Biochemist: Which surface of the target does the binder cover? The target is a YlxR family protein from a Deltaproteobacteria bacterium, and the binder is a nanobody.

Target sequence: MSKSLQLRTCLGCGQRAPQPELVRLAAMPDGAIAADWRHRQPGRGGYLHQERSCWERFAARKGPVRSLQRSMSRAERQLLVARLRADSEL

Starting nanobody: QVQLQESGGGLVQAGGSLRLSCAASGRTDILYAMGWFRKAPGKEREFVAAIDLNEDDTYYADSVKGRFAFSRDNAKNTVYLQMNSLKPEDTAVYYCVAKRPGKGDISDPESYHYWGQGTQVTVSS

Structure prediction before any mutation:
């Protein structure tokens, strides 16, 4: 497979998907978790489908996010998802 | 939101060349890919070319490989389509397109979230 597609696990639905289907989540310089649209932030990231069902599943959880090497409270997840939703609507 | 503005269309004789330009503005940081589709009367929208903005990989429809060349100017958020050896079959409205991360192949018109107004390319014999 030339230009092999990297598979990543969605933090919402738990399914593996090609990386272009997913939004990368990473720690920003200020420490907040946000979308890394251009894959500019170093290190491993989390990945999430830009779909309501995946946003809702992710936002309903709390605790560790292993790919991001930190915990995220439900409130933090809800704020992140709200920003992702706003970005997709604008 | 993302706005796309095409330019460079026109009338050209077969065998000639045109260069299309597309300037992107707005939230261009959310884009995964930019490209070109074309629509001729009586035909479905046809994939022409695209670029993966993160990997800088370019993709072409078989019907244009070797004749069309995609390029970009990152400083201006602009992509170009150099069209050489034009044929009457290339006559169409050419649309600049862009997409965020999402499902769908890079050649699938339904996967693209943003569309320009289109620029007419007419190739006469």
């Amino acid at each position: 497979m030339s230009k092999s597609l990297q598979l990543r696990t969605c933090l919402g639905c738990g399914q593996r998907a090609p990386q272009p289907e997913l939004v990368r989540l990473a720690a920003m310089p200020d420490g907040a978790i946000a979308a890394d649209w251009r894959h500019r932030q170093p290190g491993r990231g989390g990945y999430l489908h830009q779909e309501r069902s995946c946003w809702e599943r992710f936002a309903a959880r709390k605790g560790p996010v292993r790919s991001l090497q930190r915990s995220m409270s439900r409130a933090e997840r809800q704020l992140l998802v709200a920003r992702l939703r706003a970005d997709s609507e604008l | 939101q993302v706005q796309l503005q095409e330019s460079g269309g026109g009338l050209v004789q077969a065998g000639g060349s045109l260069r299309l330009s597309c300037a992107a503005s707005g939230r261009t940081d959310i884009l995964y890919a930019m490209g070109w589709f074309r629509k001729a009367p009586g035909k479905e929208r046809e994939f022409v070319a695209a670029i993966d903005l993160n990997e800088d990989d370019t993709y072409y429809a078989d019907s244009v490989k070797g004749r069309f060349a995609f390029s970009r100017d990152n400083a201006k958020n602009t992509v170009y389509l150099q069209m050489n050896s034009l044929k009457p079959e290339d006559t169409a409205v050419y649309y600049c397109v862009a997409k965020r991360p999402g499902k769908g192949d890079i050649s699938d018109p339904e996967s693209y979230h943003y569309w320009g107004q289109g620029t007419q390319v007419t190739v006469s014999s």

Structural biologist: It covers a patch of loops and short helices. CDR1 lies along the target's Trp37 and Arg38, CDR2 reaches Arg38 and Lys3, and CDR3 runs over Pro20, Glu21, Val23 and Glu51. The target's C-terminal end borders the site. Numbering is sequential along each chain, not by an antibody scheme. All the structures and outcomes here are computed, and none has been checked by experiment.

Biochemist: Each trial mutates the incumbent, the best nanobody so far. What does I30L do?

Structural biologist: It is predicted to impair binding. Ile30 in CDR1 packs against the target's Trp37, but with leucine the complex cannot be modelled reliably. The side chains differ only in branching, so shape may matter, though there are no new contacts to inspect.

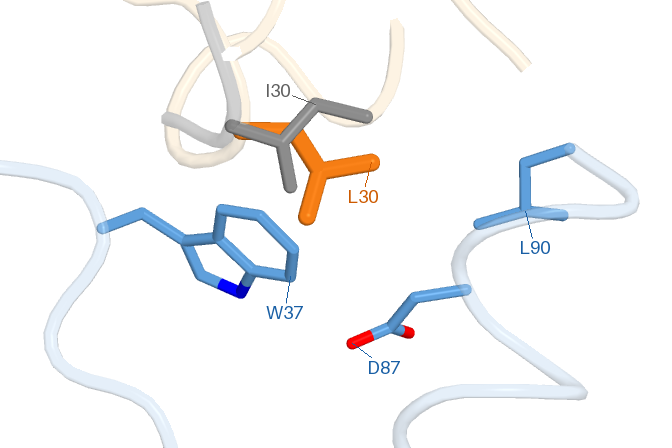
I30L near the target's Trp37, Asp87 and Leu90, with the old side chain gray, the new one orange and target residues blue. Dashes in these pictures mark polar contacts in a single prediction; some don't hold up in repeat predictions, and the text doesn't count them.

Biochemist: And Y32W with D57M?

Structural biologist: The modelled interaction gets weaker, and the pose becomes uncertain. Tyr32 in CDR1 rests on the target's Pro20, and Asp57 in CDR2 forms a salt bridge with the target's Lys3. Either the larger ring or the lost charge could be responsible.

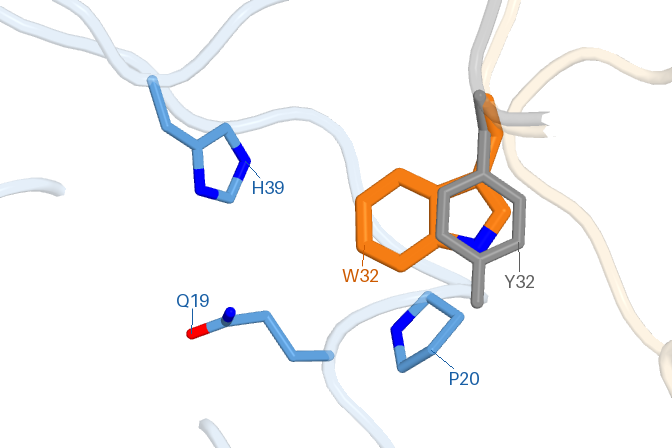
Y32W beside the target's Gln19, Pro20 and His39.

Biochemist: What about Y32A?

Structural biologist: This is also expected to be a weaker binder, with no dependable pose. Alanine removes the ring that covers the target's Pro20, and perhaps nothing in this design compensates. The starting nanobody remains the incumbent.

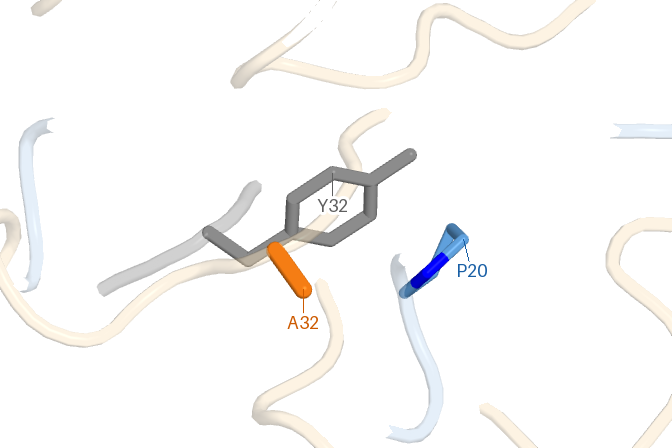
Y32A next to the target's Pro20.

Biochemist: How do D57E and K103R fare together?

Structural biologist: They are predicted to improve binding, and both are carried forward. Lys103 in CDR3 packs on the target's Glu21 and pairs with Glu51. Arg103 forms salt bridges with both glutamates and packs against the target's His49 and Glu51, as suits its broad, charged guanidinium group. Glu57, meanwhile, loses the bridge to the target's Lys3 and finds no consistent partner. Arginine looks the likelier contributor, but this trial cannot separate them.

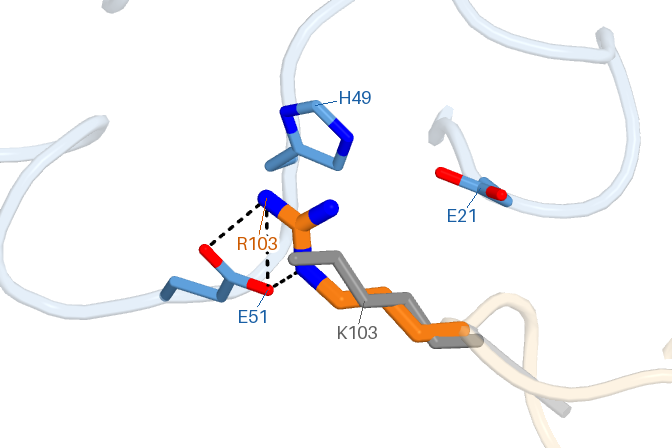
K103R among the target's Glu21, His49 and Glu51.

Biochemist: What happens with L53D and R103D?

Structural biologist: Binding is predicted to be greatly impaired, and no trustworthy pose emerges. Leu53 in CDR2 only grazes the target's Arg38, whereas Arg103 engages the target's glutamates. Aspartate there would face like charges, a plausible cause, although L53D may contribute.

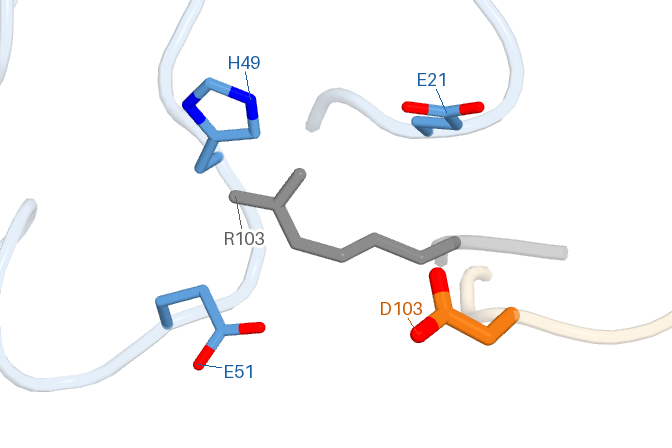
R103D with the target's Glu21, His49 and Glu51.

Biochemist: And T28Q?

Structural biologist: It is predicted to be neutral, so the incumbent keeps threonine. Either residue at this CDR1 position hydrogen-bonds to the target's Arg38 through its backbone, which may be why the side chain makes little difference.

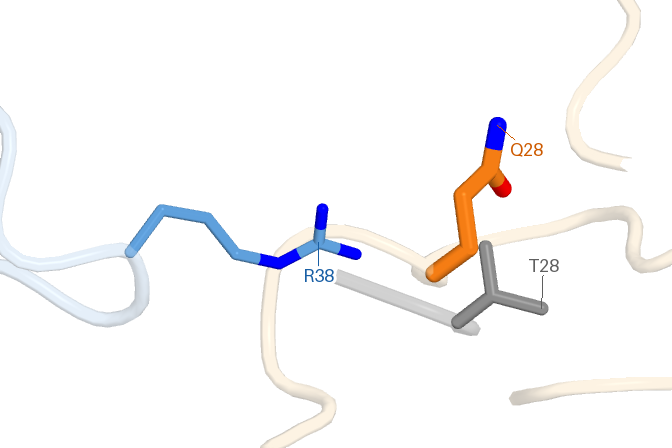
T28Q alongside the target's Arg38.

Biochemist: What if I30L and Y32A are combined?

Structural biologist: The modelled interaction gets much stronger, and this becomes the incumbent. The pose shifts. Leu30 keeps the contact with the target's Trp37 and adds Asp87 and Leu90, while Ala32 still touches the target's Pro20. In CDR2, Asp52 now packs on that proline and Leu53 on the target's Arg38, and Asn54 moves its hydrogen bond from the target's Trp37 backbone to that of Arg38. The nanobody gives up the Arg27 salt bridge to Asp87 and the Gly102 backbone bond to Pro20.

Each mutation alone is predicted to be deleterious in the starting design. Perhaps the smaller alanine allows a seating that suits leucine, but D57E and K103R are now present too and may matter.

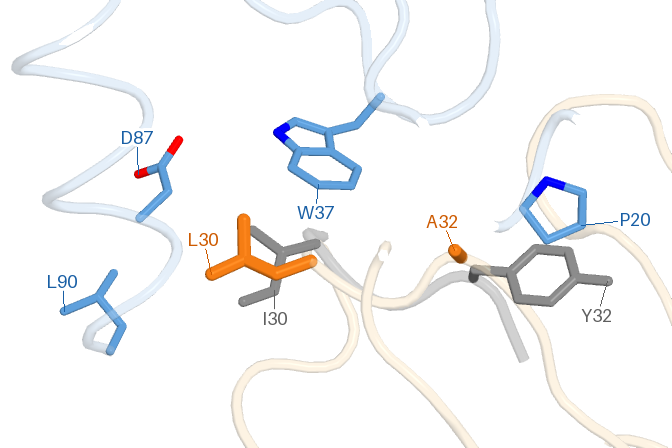
I30L and Y32A with the target's Pro20, Trp37, Asp87 and Leu90.

Biochemist: What does R103K do to this incumbent?

Structural biologist: It is expected to make a far weaker binder, with an unresolved pose. Arg103 here hydrogen-bonds to the target's His49, pairs with Glu51 and packs on both. Lysine keeps the charge, so arginine's flat shape and wider spread of hydrogen-bond donors probably count, at least in this pose, since the starting design does accommodate lysine.

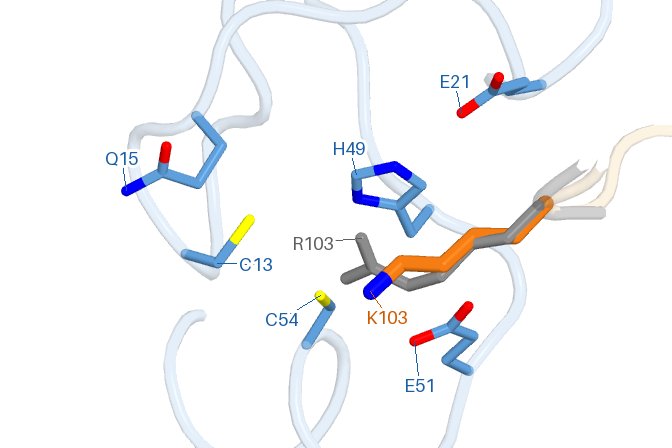
R103K near the target's Glu21, His49 and Glu51.

Biochemist: And L31I?

Structural biologist: That is predicted to be strongly deleterious, and the nanobody has no convincing placement. Leu31 in CDR1 bonds to the target's Arg38 through its backbone, which does not explain a side-chain preference. Isoleucine branches nearer the main chain and might distort the loop.

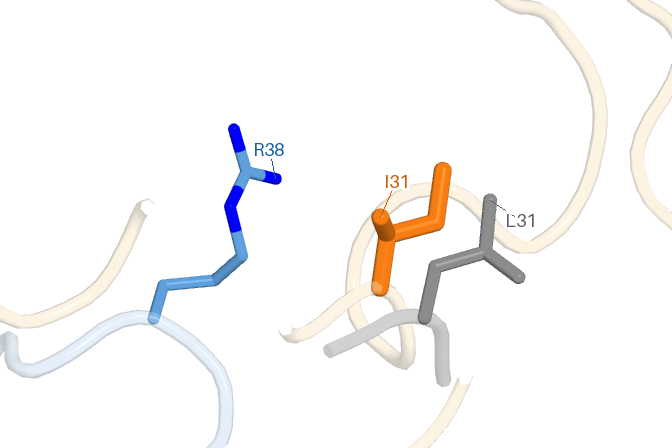
L31I beside the target's Arg38.

Biochemist: How does D29L turn out?

Structural biologist: It is predicted to be beneficial, and it joins the incumbent. By this stage Asp29 in CDR1 only brushes the target's Trp37 and Arg38. Leu29 packs on the tryptophan and makes a backbone hydrogen bond to the arginine; a nonpolar side chain plausibly suits the indole ring better than a carboxylate. Farther away, the nanobody's Tyr59 gains packing on the target's Met1, while its Tyr60 backbone and Lys65 engage the target's Ser2.

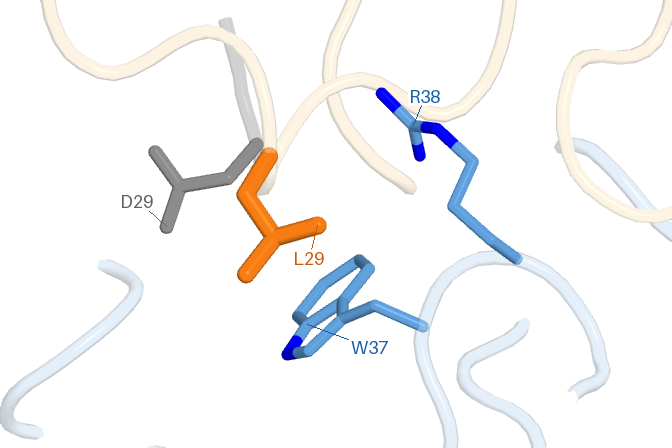
D29L next to the target's Trp37 and Arg38.

Biochemist: What about L30V with I106V?

Structural biologist: The modelled interaction weakens. Val30 keeps the target's Trp37 but no longer reaches Asp87, and Val106 in CDR3 touches the target's Pro20 instead of Met1 and Leu5. The nanobody's Arg27 gains a bond to the target's Asp87 backbone, but Arg100 loses its bonds in that region, and Glu57 loses a salt bridge it has by now formed with the target's Lys3. Either shortened side chain could be loosening the fit.

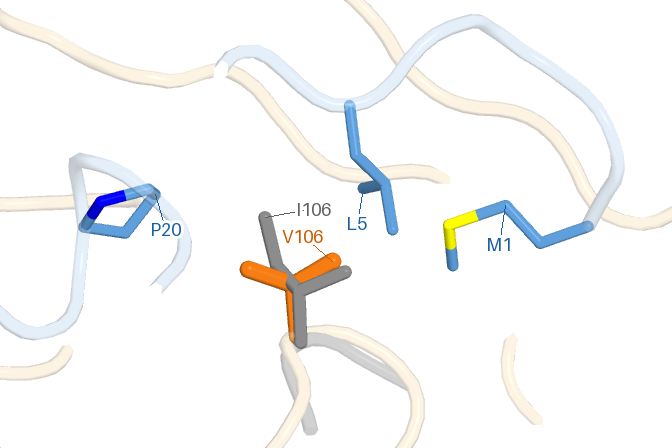
I106V with the target's Met1, Leu5 and Pro20.

Biochemist: And L29F?

Structural biologist: It is predicted to impair binding. Phe29 still packs on the target's Trp37, but both it and Leu31 lose their backbone bonds to the target's Arg38. CDR2 also loses packing on the target's Arg38 and His39, and a new bond from the nanobody's Lys65 to Ser2 apparently does not compensate. The ring may be too bulky for CDR1 to lie properly.

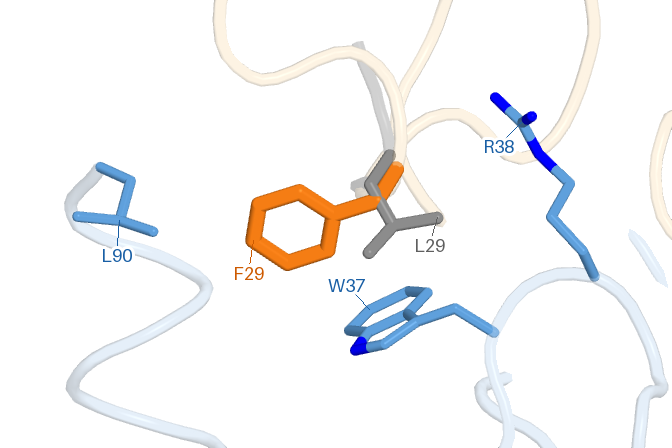
L29F near the target's Trp37, Arg38 and Leu90.

Biochemist: What does N54R do?

Structural biologist: The modelled interaction becomes much weaker. Asn54 in CDR2 packs on the target's Arg38 and bonds to its backbone. Arg54 packs on the target's Arg38 and His39 but bonds instead to the backbones of Gln19 and Leu22. The nanobody's Leu31 and Leu53 lose their hold on Arg38, and its Tyr60 lets go of Ser2. A long side chain seems to find new partners at its neighbours' expense.

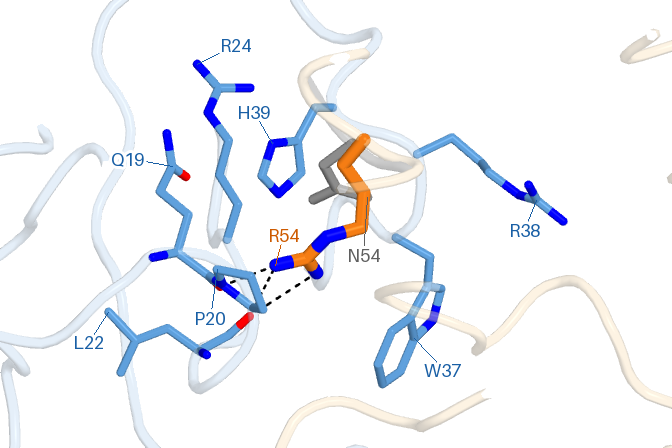
N54R among the target's Gln19, Leu22, Arg38 and His39.

Biochemist: How about T58Q with R103Y?

Structural biologist: Expect a much weaker binder, with no well-defined pose. Thr58 in CDR2 bonds through its backbone to the target's Lys3, and Arg103 sits against the target's Glu21, His49 and Glu51. Tyrosine cannot replace the salt bridge, which fits the other substitutions at 103, but T58Q is not tested alone.

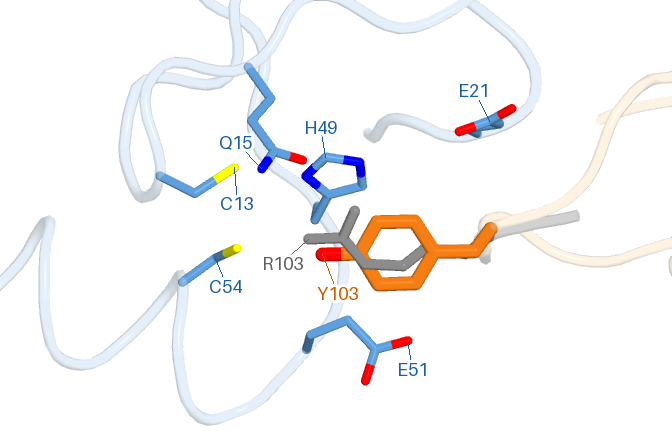
R103Y beside the target's Glu21, His49 and Glu51.

Biochemist: And E55H with R100H?

Structural biologist: The pair is predicted to impair binding severely. In CDR2, His55 keeps Glu55's packing on the target's Gln19 and His39, but its hydrogen bond moves from His39 to Gln19. In CDR3, Arg100 bonds to the target's backbone at Asp87 and Ser88, whereas the shorter His100 makes no lasting contact. The nanobody's Lys99, Tyr60 and Arg103 lose contacts too, though Asn54 gains one. Lost reach at 100 is a reasonable suspect, without being isolated.

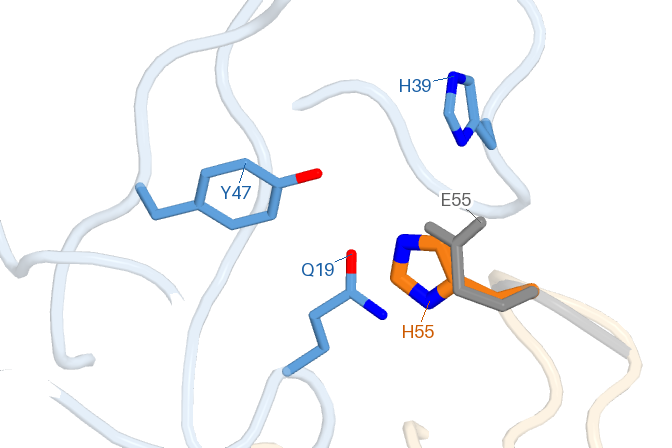
E55H near the target's Gln19, His39 and Tyr47.

Biochemist: What comes of T58W and P101W?

Structural biologist: They are predicted to be highly deleterious, leaving the pose undetermined. Pro101 in CDR3 nestles against the target's Leu22, Val23 and Trp37, where tryptophan may not fit. The other tryptophan could also disturb the backbone bond from position 58 to the target's Lys3.

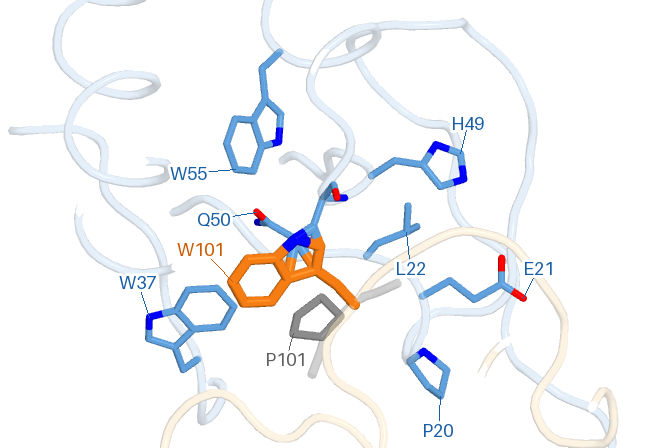
P101W with the target's Pro20, Leu22, Trp37 and Gln50.

Biochemist: And P101I?

Structural biologist: The modelled interaction gets far weaker. Ile101 keeps proline's nonpolar partners and adds the target's Gln50, so local packing does not explain it. Elsewhere the nanobody's Asn54 gains a bond to the target's Arg38, but Lys99 loses the target's Pro20 backbone, and Tyr60 and Lys65 lose Ser2. Proline's rigid ring may hold CDR3 in a shape that supports the wider interface.

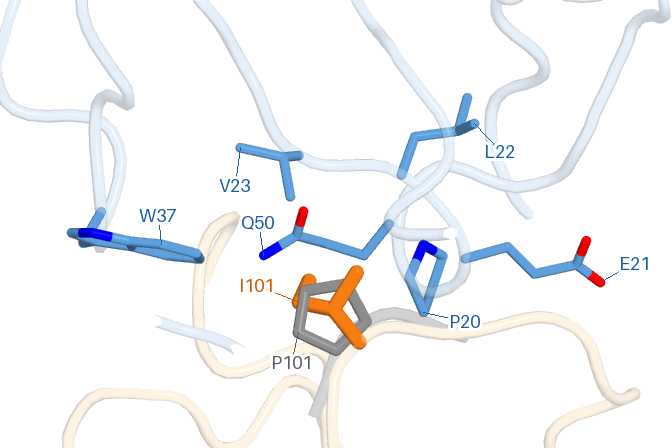
P101I against the target's Leu22, Val23, Trp37 and Gln50.

Biochemist: What about N54F with R100K?

Structural biologist: This is expected to be a considerably weaker binder. Phe54 packs on the target's Gln19 and Trp37, but its ring cannot make asparagine's hydrogen bond to the Arg38 backbone. Lys100 bonds to the target's backbone at Ser88 and Leu90 instead of Asp87 and Ser88. The nanobody's Gly102 regains its bond to Pro20, but Leu53, Glu55 and Glu57 all lose contacts. The CDR2 disruption resembles that of N54R, though either mutation could contribute.

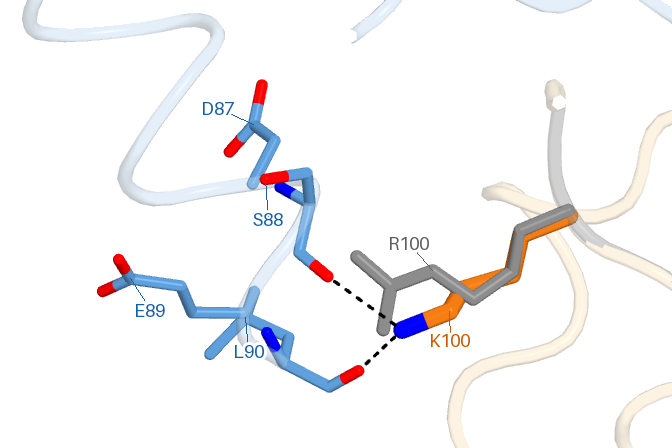
R100K near the target's Asp87, Ser88 and Leu90.

Biochemist: And L30K?

Structural biologist: It is predicted to impair binding greatly. Lys30 retains the target's Trp37 and Asp87 and adds Gln50, but it makes no salt bridge with the aspartate. The pose shifts, and the nanobody's Leu29, Leu31 and Leu53 lose their contacts with the target's Arg38. A charged tip is probably a poor fit for this packing position.

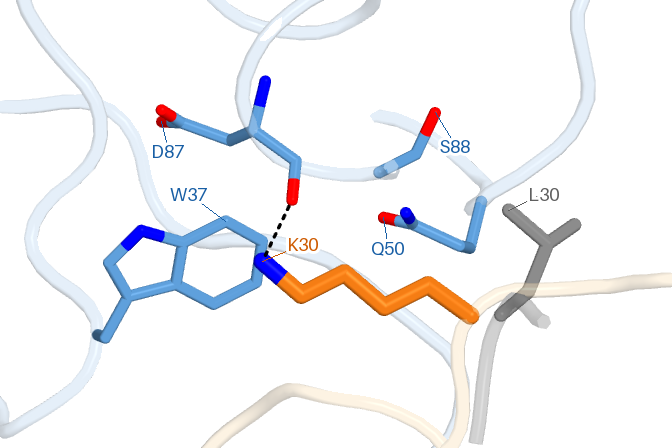
L30K with the target's Trp37, Gln50 and Asp87, the old binder overlaid on the new pose.

Biochemist: Which design comes out best overall?

Structural biologist: The incumbent carrying D29L, I30L, Y32A, D57E and K103R. It has a confidently modelled interface and is expected to be a much stronger binder than the start.

Final nanobody: QVQLQESGGGLVQAGGSLRLSCAASGRTLLLAAMGWFRKAPGKEREFVAAIDLNEDETYYADSVKGRFAFSRDNAKNTVYLQMNSLKPEDTAVYYCVAKRPGRGDISDPESYHYWGQGTQVTVSS

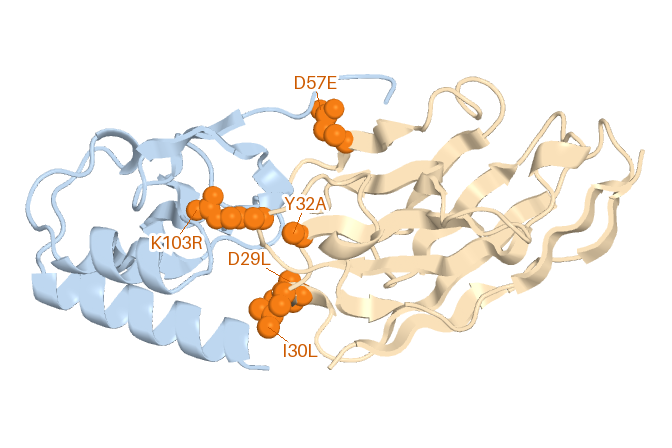
The whole final complex, with the target pale blue, the binder pale orange and side chains that differ from the start as orange spheres.

Biochemist: So what does this target want from a binder?

Structural biologist: The predictions favor a CDR1 that packs leucines at 29 and 30 against the target's Trp37 while its backbone bonds to Arg38, with leucine kept at 31. Alanine at 32 is favored in combination with Leu30, whereas position 28 tolerates threonine or glutamine. In CDR2, the compact, polar Asn54 suits the target's Arg38 backbone, and the stretch from Glu57 to Tyr60 holds the target's N-terminus. In CDR3, they favor Pro101 on the nonpolar patch around the target's Val23 and Arg103 by the target's Glu21, His49 and Glu51. Arg100 appears useful for reaching the target's C-terminal backbone, though it is only changed in pairs.

The predictions argue against an aromatic ring at 29, lysine at 30, isoleucine at 31, large side chains at 54, and replacing Pro101 or Arg103. Above all, they disfavor new local contacts that come at the cost of the hydrogen bonds to the target's Arg38 and Ser2.